The starting design is an 81-residue minibinder of three helices, and it lays the first two against the abasic site processing protein from Alphaproteobacteria.

Target: MCARYELLTTLEGIAAGVVLRTPPTDDQVHKARAFERGEVRPTNLAPIITPDRTLAWIPWGLAVDWQNQPVINARAETLGSKPTFQPLLNRRCLVPASAYFEWRVTGREKIKTRIRADHSNVFTFAGLLSDNRFLIITCAPAPAIANIHDRMPVILDRAGQDLWLSDRPYSEVKSVLAPFGGDLAFEEITPPPKRQGVLVF

Starting design: MSEEEEKELQRLMQNFLSYIFSRFIEEVLGDVLDEDEFYEALDKMLDIVNEEVEEIMKILKKNPEGAKILREILKEFEKGR

Modelled complex:
């Protein structure tokens, strides 16, 4: 699943990765960044692209009445059958990102791995909206990254972005919710010695 | 049962079981999991509960009186939260 992504880019980077009705301002991009150097975590305010192709800054994670923590992902394979998500299937958005993170498990260690769509500074995830919050849709991993993690966010190319943001019913667009077919690049992040103090929730 | 009643029962069961399992994950596992593991557990829980609810619905379709009783019980649980 995706619990961390990056949006570290310029105005031109966002406008190059997705069609917008109006270009974002520098202030809009900076206000949407996560506290930590463009890394976005659950509950953080982040930009998303609504069907009218404008940016909105909203929190990551849907509120639900059965758990305290937000729902941050939904699995594409069962999205249409889950009561939680069925009311949201036509409330679609795009989530711009410059990369996302997974932790590859090796023995007792977890290696932070930065993953991006090759040939693109900004790409978009498929998302759903509820009550001014968003989640990211996930799928099975593309073969190139299957050794890193058993899930990936749905990454949409330009045609998939157009279809996902369209006013067509979910049954006509759900086929875009698949592992990314383009090139993916990744790099393992060897951390510097870290201070103790990882937040425990 | 009507299609609408089946959807309601499915939703009620999903919410009830998800509540129970999410309390365990949040209250017990929250002390031992880091952030990515914690959200992965919640995501997997929702998927597992959905699968089991679908199988239970197949059983309940053969027992409409039992399904009616269960729906009323779960409505009361939802009201009490």
């Amino acid at each position: 699943m995706c619990a961390r992504y990056e949006l570290l880019t310029t105005l031109e980077g966002i406008a190059a990765g997705v069609v917008l009705r109006t270009p974002p301002t520098d202030d809009q991009v900076h206000k949407a960044r996560a506290f930590e150097r463009g890394e976005v975590r659950p509950t953080n305010l982040a930009p998303i692209i609504t069907p009218d192709r404008t940016l909105a800054w909203i929190p990551w994670g849907l509120a639900v009445d059965w758990q305290n923590q937000p729902v941050i992902n939904a699995r594409a394979e069962t999205l249409g059958s889950k009561p939680t998500f069925q009311p949201l299937l036509n409330r679609r958005c795009l989530v711009p990102a410059s990369a996302y993170f997974e932790w590859r498990v090796t023995g007792r260690e977890k290696i932070k791995t930065r993953i991006r769509a090759d040939h693109s500074n900004v790409f978009t995830f498929a998302g759903l909206l509820s009550d001014n919050r968003f989640l990211i849709i996930t799928c099975a991993p593309a073969p190139a990254i299957a050794n890193i993690h058993d899930r990936m966010p749905v990454i949409l190319d330009r045609a998939g972005q157009d279809l996902w943001l369209s006013d067509r019913p979910y049954s006509e667009v759900k086929s875009v919710l698949a592992p990314f077919g383009g090139d993916l690049a990744f790099e393992e992040i060897t951390p510097p010695p870290k201070r103790q103090g990882v937040l425990v929730f | 049962m009507s299609e609408e009643e089946e959807k309601e029962l499915q939703r009620l069961m999903q919410n009830f079981l998800s509540y129970i399992f999410s309390r365990f994950i949040e209250e017990v596992l929250g002390d031992v999991l880091d952030e990515d593991e914690f959200y992965e557990a919640l995501d997997k829980m929702l998927d597992i509960v959905n699968e089991e609810v679908e199988e239970i619905m197949k059983i309940l379709k053969k027992n409409p009186e039992g399904a009616k009783i269960l729906r009323e019980i779960l409505k009361e649980f939802e009201k009490g939260r």

All structures and binding changes described here are a model's predictions, not experimental observations.

Helix 1 runs from the target's P83 to its W66–Q69 loop, with binder residues N15, S18 and Y19 gathered around target W66. Helix 2 sets Y39 against target P42, P70 and I72, and presents acidic side chains to target R4, R41, R75, K82 and K110. Each design edits the best binder so far, the incumbent, and is compared with it.

The first design is S18A+E40R+D47E+K75R. S18 rests on target W66, E40 touches target M1 near the like-charged D150, D47 engages target R75, T78 and K82, and K75 has no steady partner. Predicted binding is far weaker, and the start remains the incumbent. The binder cannot be placed reliably, so no contacts explain the loss.

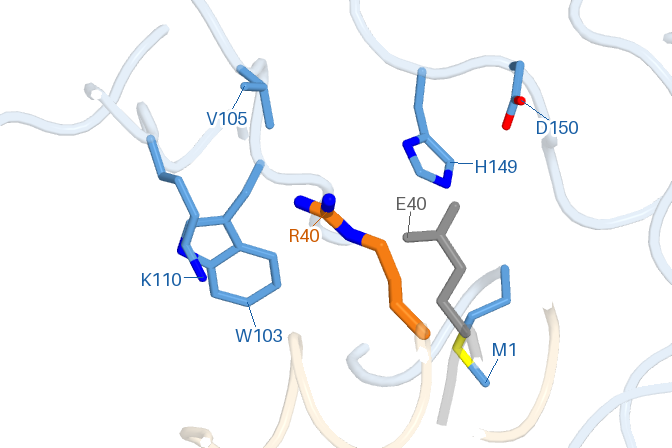
E40R near target M1, H149 and D150, with the old side chain gray, the new one orange and target residues blue. These views use one predicted model apiece and draw its polar contacts as dashes; the text counts only contacts that most of the models share.

Q10F+D36I replaces a glutamine that grazes target S81 and P83, and an aspartate that lies on target W103 and pairs with its K110. The pair is computed to be favorable and is carried forward. F10 now covers target P83, while I36 meets target A3, R4 and W103. Added nonpolar contact probably outweighs the lost salt bridge, though neither edit is tested alone.

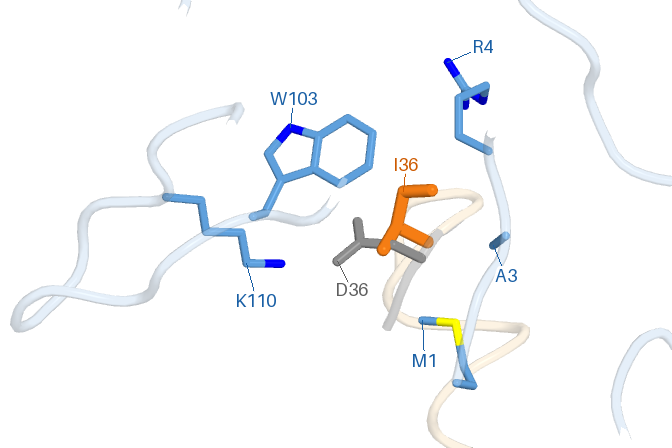
D36I beside target A3, R4, W103 and K110.

In Q14W+E26Q+L42R, the original Q14 touches target P83, E26 hydrogen-bonds to target N68 and Q69, and L42 leans on target Q67. The result is a predicted loss. W14 spreads over more surface and R42 reaches the backbone of target Q69 and P70, but Q26 gives up the glutamate's backbone bonds, and binder S22 and Y39 lose hydrogen bonds too. Disturbing this network may cost more than the new contacts return.

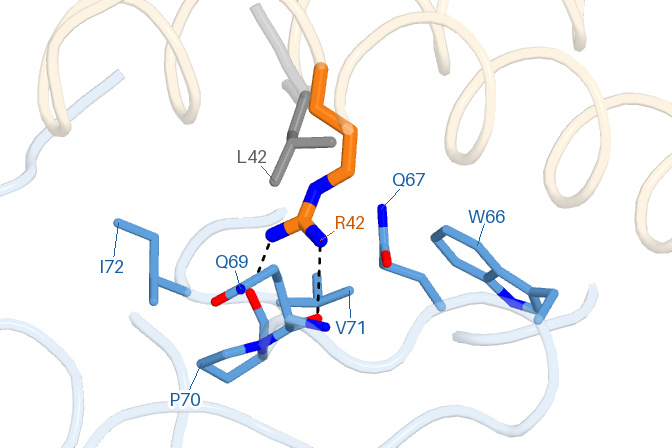
L42R among target Q67, Q69, P70 and V71.

L42Q+N50Q changes the same leucine on target Q67, along with an asparagine on target K82. This design is inferior by the score. Q42 bonds to the backbone of target P70 and touches its V71, while Q50 stays on target K82. Binder S22 and Y39 again lose their original hydrogen bonds, hinting that a long polar side chain at position 42 unsettles the fit.

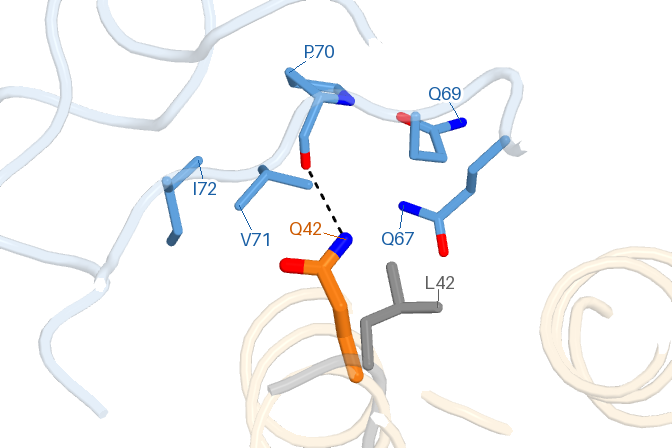
L42Q with target Q67, P70 and V71.

Next comes S18V+S22G+I36Y. S18 sits on target W66, S22 bonds to that residue's backbone, and I36 contacts target A3, R4 and W103. The combination is expected to hurt greatly. V18 keeps the serine's contact, and Y36 packs against target M1 and W103 and bonds to its H149, but G22 loses the backbone bond, and binder E26 and Y39 lose bonds to target Q69. A looser hold on the loop is a plausible cause, with no single edit identifiable.

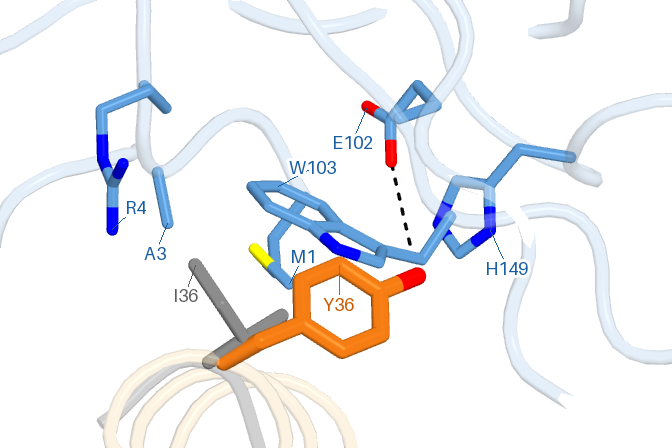
I36Y near target M1, W103 and H149.

R81M alters the binder's terminal residue, which only brushes target D65 and W66. Predicted binding is essentially unchanged, and the edit is dropped. M81 settles against target W66, but a contact from a presumably mobile chain end may be worth little.

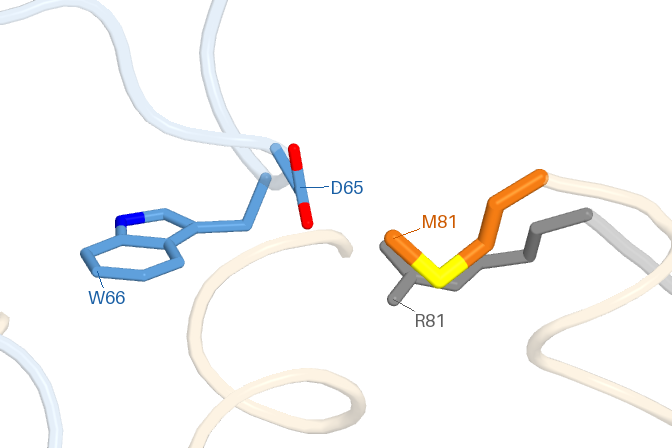
R81M beside target D65 and W66.

Q14W+I69K edits the glutamine on target P83 and a helix 3 isoleucine with no steady target contact. The design is level by the score, so the incumbent stays. W14 lies on target K82 and P83 and bonds to its T84, K69 finds no partner, and I36 leaves target A3. Gains and costs may cancel.

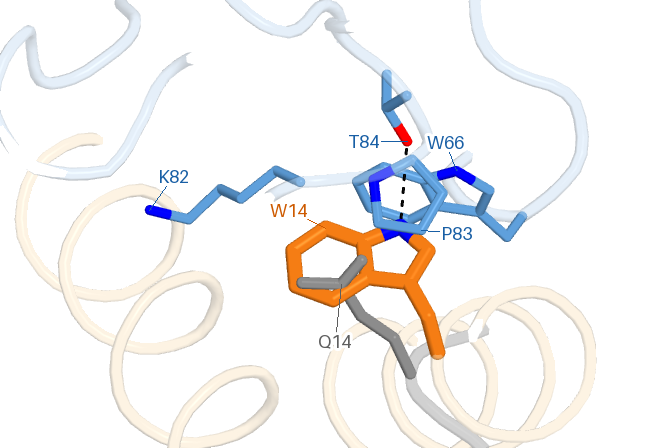
Q14W with target K82, P83 and T84.

K44E reverses the charge of a lysine at the fringe of target R75. The edit is computed to be neutral and is not kept. E44 remains at the fringe, probably too distant for its complementary charge to matter.

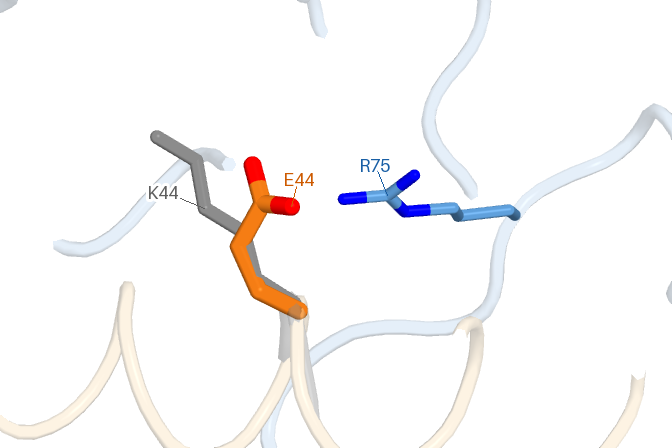
K44E near target R75.

E35D+Y39F+E40K+D47L reworks helix 2. E35 and D47 form salt bridges with target R4 and R75, E40 touches target M1, and Y39 adds a hydrogen bond with target Q69 to its packing. The predicted loss is large, and no dependable bound arrangement emerges. As in the first design, position 40 turns positive, which may not suit a largely basic surface, but both cases include other edits.

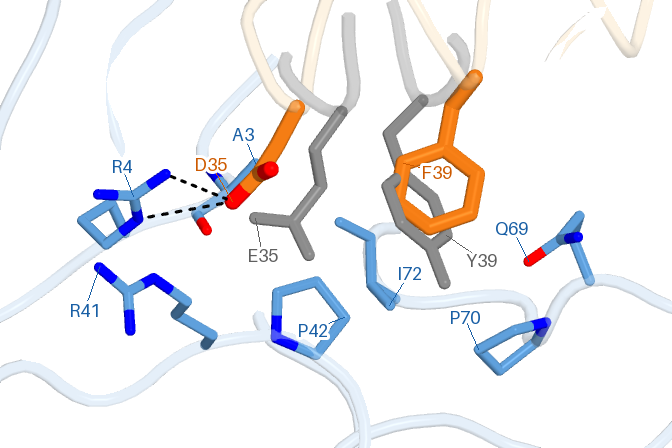
Y39F and E35D with target R4, P42, Q69, P70 and I72.

I36Y+D47E+N50H changes the isoleucine on target A3, R4 and W103, the aspartate paired with target R75, and the asparagine on target K82. Predicted binding is stronger, and this becomes the incumbent. Y36 packs against target M1 and W103 and bonds to its E102 and H149. E47 reaches target T78 and K82, while H50 lies across both and bonds to target S81. Rings that combine packing with hydrogen bonding may suit these partly polar patches, although I36Y also appears in an earlier loser and cannot take the credit alone.

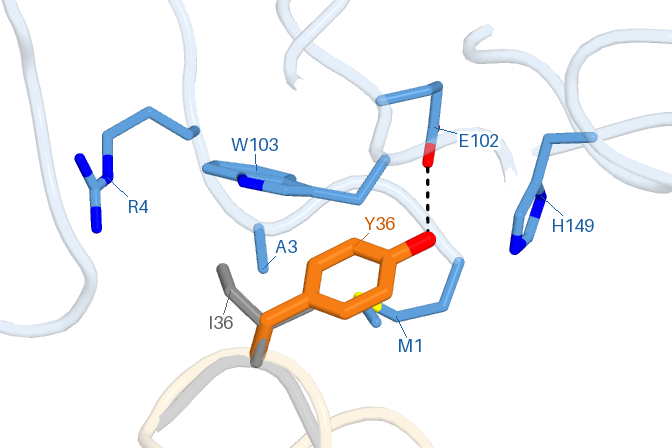
I36Y among target M1, E102, W103 and H149.

Q14W now comes by itself, replacing a glutamine that touches target P83 and, in this incumbent, bonds to target T84. It gives a predicted gain and is kept. W14 retains a bond to target T84 while packing along the target's K82–T84 stretch. The indole likely helps by offering both a donor and a broad face. Its earlier appearances, among different binder residues, give either the bond or the packing at target T84, never both.

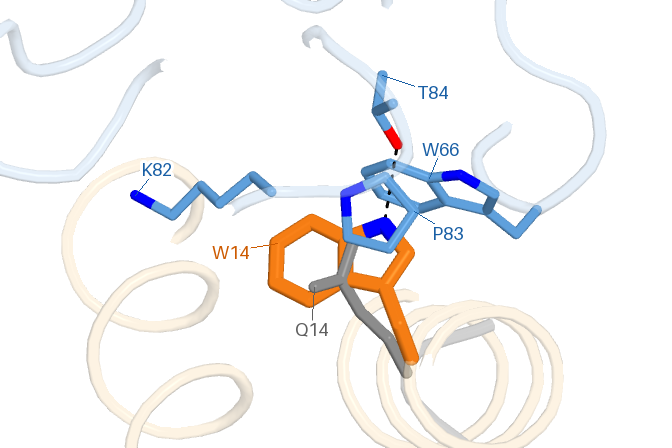
Q14W beside target K82, P83 and T84.

K7W+S22G takes a lysine with no steady partner and the serine that bonds to the backbone of target W66. Predicted binding hardly moves, and the incumbent stands. W7 finds target P83 and Q86, while G22 forfeits the bond, so new packing may simply offset a looser hold on the loop.

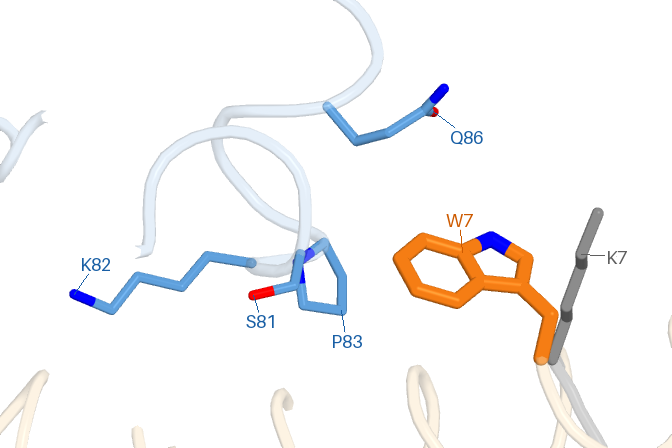
K7W near target P83 and Q86.

In F38N+D43E+R81Q, the old F38 rests on target Q69, D43 touches target M1 and pairs with its R75, and R81 skims target D65 and W66. The design is computed to be strongly unfavorable. E43 preserves the salt bridge, but N38 scarcely reaches target Q69, Q81 has no lasting contact, and binder E26 loses part of its grip on the loop. Removing the phenyl ring is a reasonable suspect, though it is not isolated.

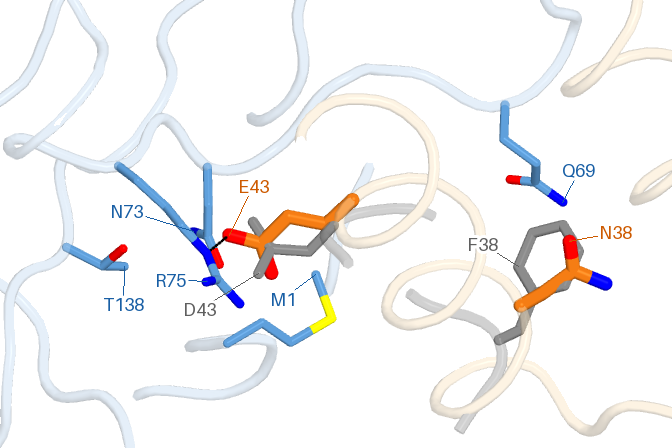
D43E and F38N with target M1, Q69 and R75.

W14Y+N15M swaps the tryptophan on target K82, P83 and T84, and an asparagine now only glancing off target W66. It is far inferior by the score. M15 gains packing on target W66, but Y14 holds only target P83, with no hydrogen bond. Tyrosine apparently lacks the shape and donor placement of the indole, although the methionine may share the blame.

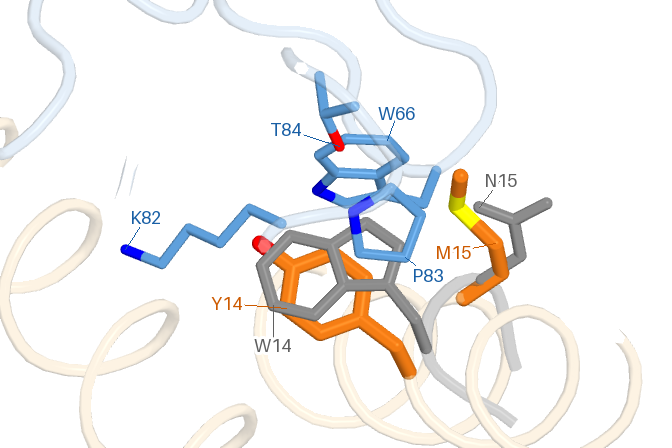
W14Y and N15M near target W66, P83 and T84.

Y19N+E37M+Y39N+L46E replaces Y19 and L46, both on target W66, E37, paired with target K110, and Y39, seated on target P42, P70 and I72. Predicted binding is much weaker. N19 bonds to the backbone of target W66 and E46 pairs with target K82, but M37 loses the salt bridge and N39 trades the tyrosine's patch for target M1. New polar links probably cannot repay so much lost packing.

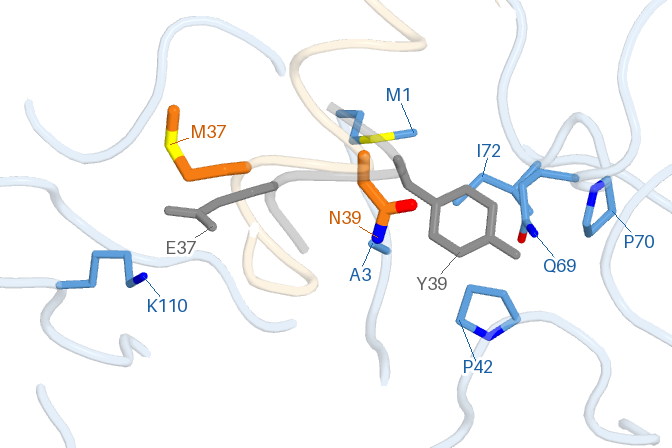
Y39N and E37M with target P42, P70, I72 and K110.

K7W+S18V+S22G+L42N edits the unengaged K7, the two serines at target W66, and the leucine on target Q67. The set is expected to help and becomes the incumbent. W7 spans target S81, P83 and Q86, V18 stays on target W66, G22 makes little contact, and N42 hydrogen-bonds to target Q67. Binder Y39 also regains its bond to target Q69. Since K7W+S22G alone is neutral, the difference points to S18V, L42N or their interplay with the rest. Short asparagine may fit where glutamine and arginine seem to crowd the loop.

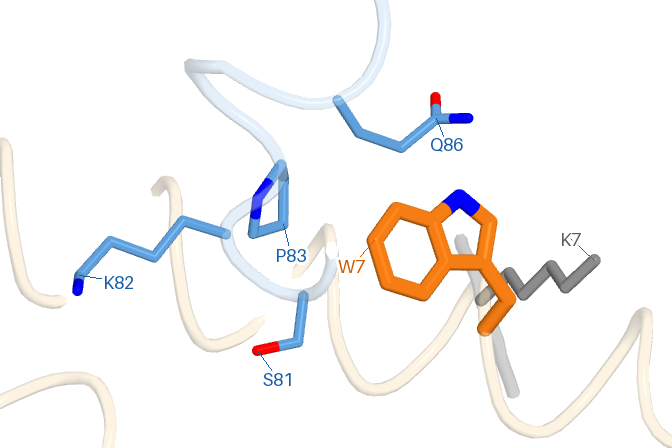
K7W beside target S81, P83 and Q86.

E47D shortens the glutamate that packs against target R75, bonds to its T78 and pairs with its K82. The predicted effect is negligible, and E47 stays. D47 exchanges the latter two contacts for a salt bridge with target R75, suggesting that either acid finds an adequate partner here.

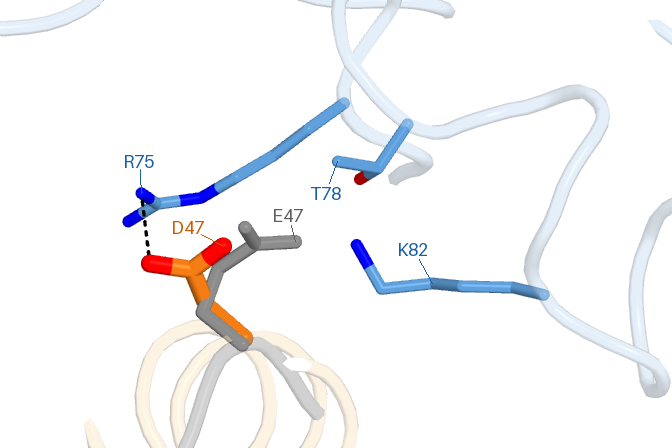
E47D among target R75, T78 and K82.

E35D+N42I+L46D changes the glutamate paired with target R4, the asparagine bonded to target Q67, and the leucine on target F85. A large predicted loss follows. The shorter D35 loses its salt bridge, I42 cannot make the side-chain hydrogen bond, and D46 leaves target F85 to pair with its K82. Each may contribute, and an acid at position 46 again accompanies a poor result despite its new salt bridge.

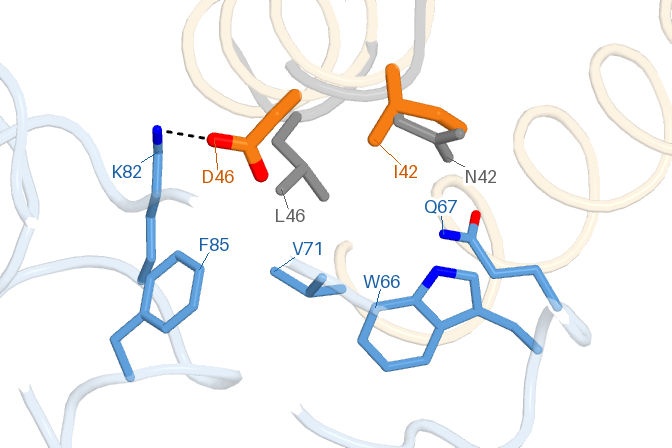
L46D and N42I with target Q67, K82 and F85.

The best design overall is K7W+Q10F+Q14W+S18V+S22G+D36Y+L42N+D47E+N50H relative to the start. Its predicted binding is far stronger, and its interface is modelled with confidence.

Final design: MSEEEEWELFRLMWNFLVYIFGRFIEEVLGDVLDEYEFYEANDKMLEIVHEEVEEIMKILKKNPEGAKILREILKEFEKGR

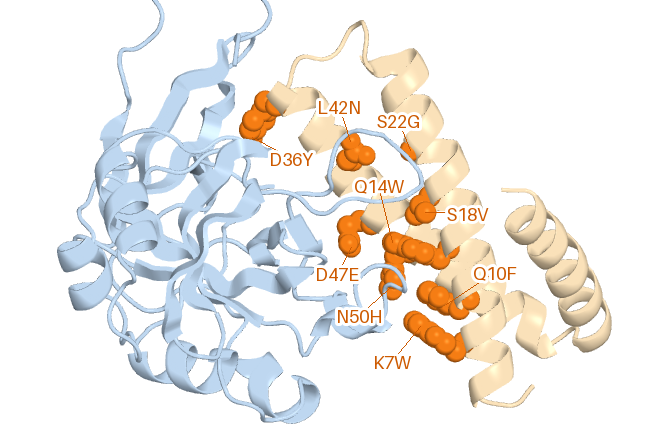
The whole final complex, with the target pale blue, the binder pale orange and side chains that differ from the start as orange spheres.

Against this target, the predictions favor aromatic cover around its P83, supplied by binder W7, F10 and W14. Tryptophan at 14 has the clearest support, as the only edit with a predicted gain on its own. They also favor rings that both pack and hydrogen-bond: Y36 by target W103 and E102, Y39 by target P70 and Q69, and H50 by target S81. Along the target's W66–Q69 loop, the preferred binder packs with V18, Y19 and F38 and bonds through E26 and a short amide at 42. Acids at binder positions 35, 37, 43 and 47 face target R4, K110, R75 and K82, with either length tolerated at 47, while L46 gives target F85 a nonpolar partner.

The things to avoid are less certain, because each comes from combined edits. The predictions disfavor designs with a positive charge at binder position 40, a long polar residue at 42, an acid at 46, a shorter acid at 35, or smaller side chains at 14, 38 and 39.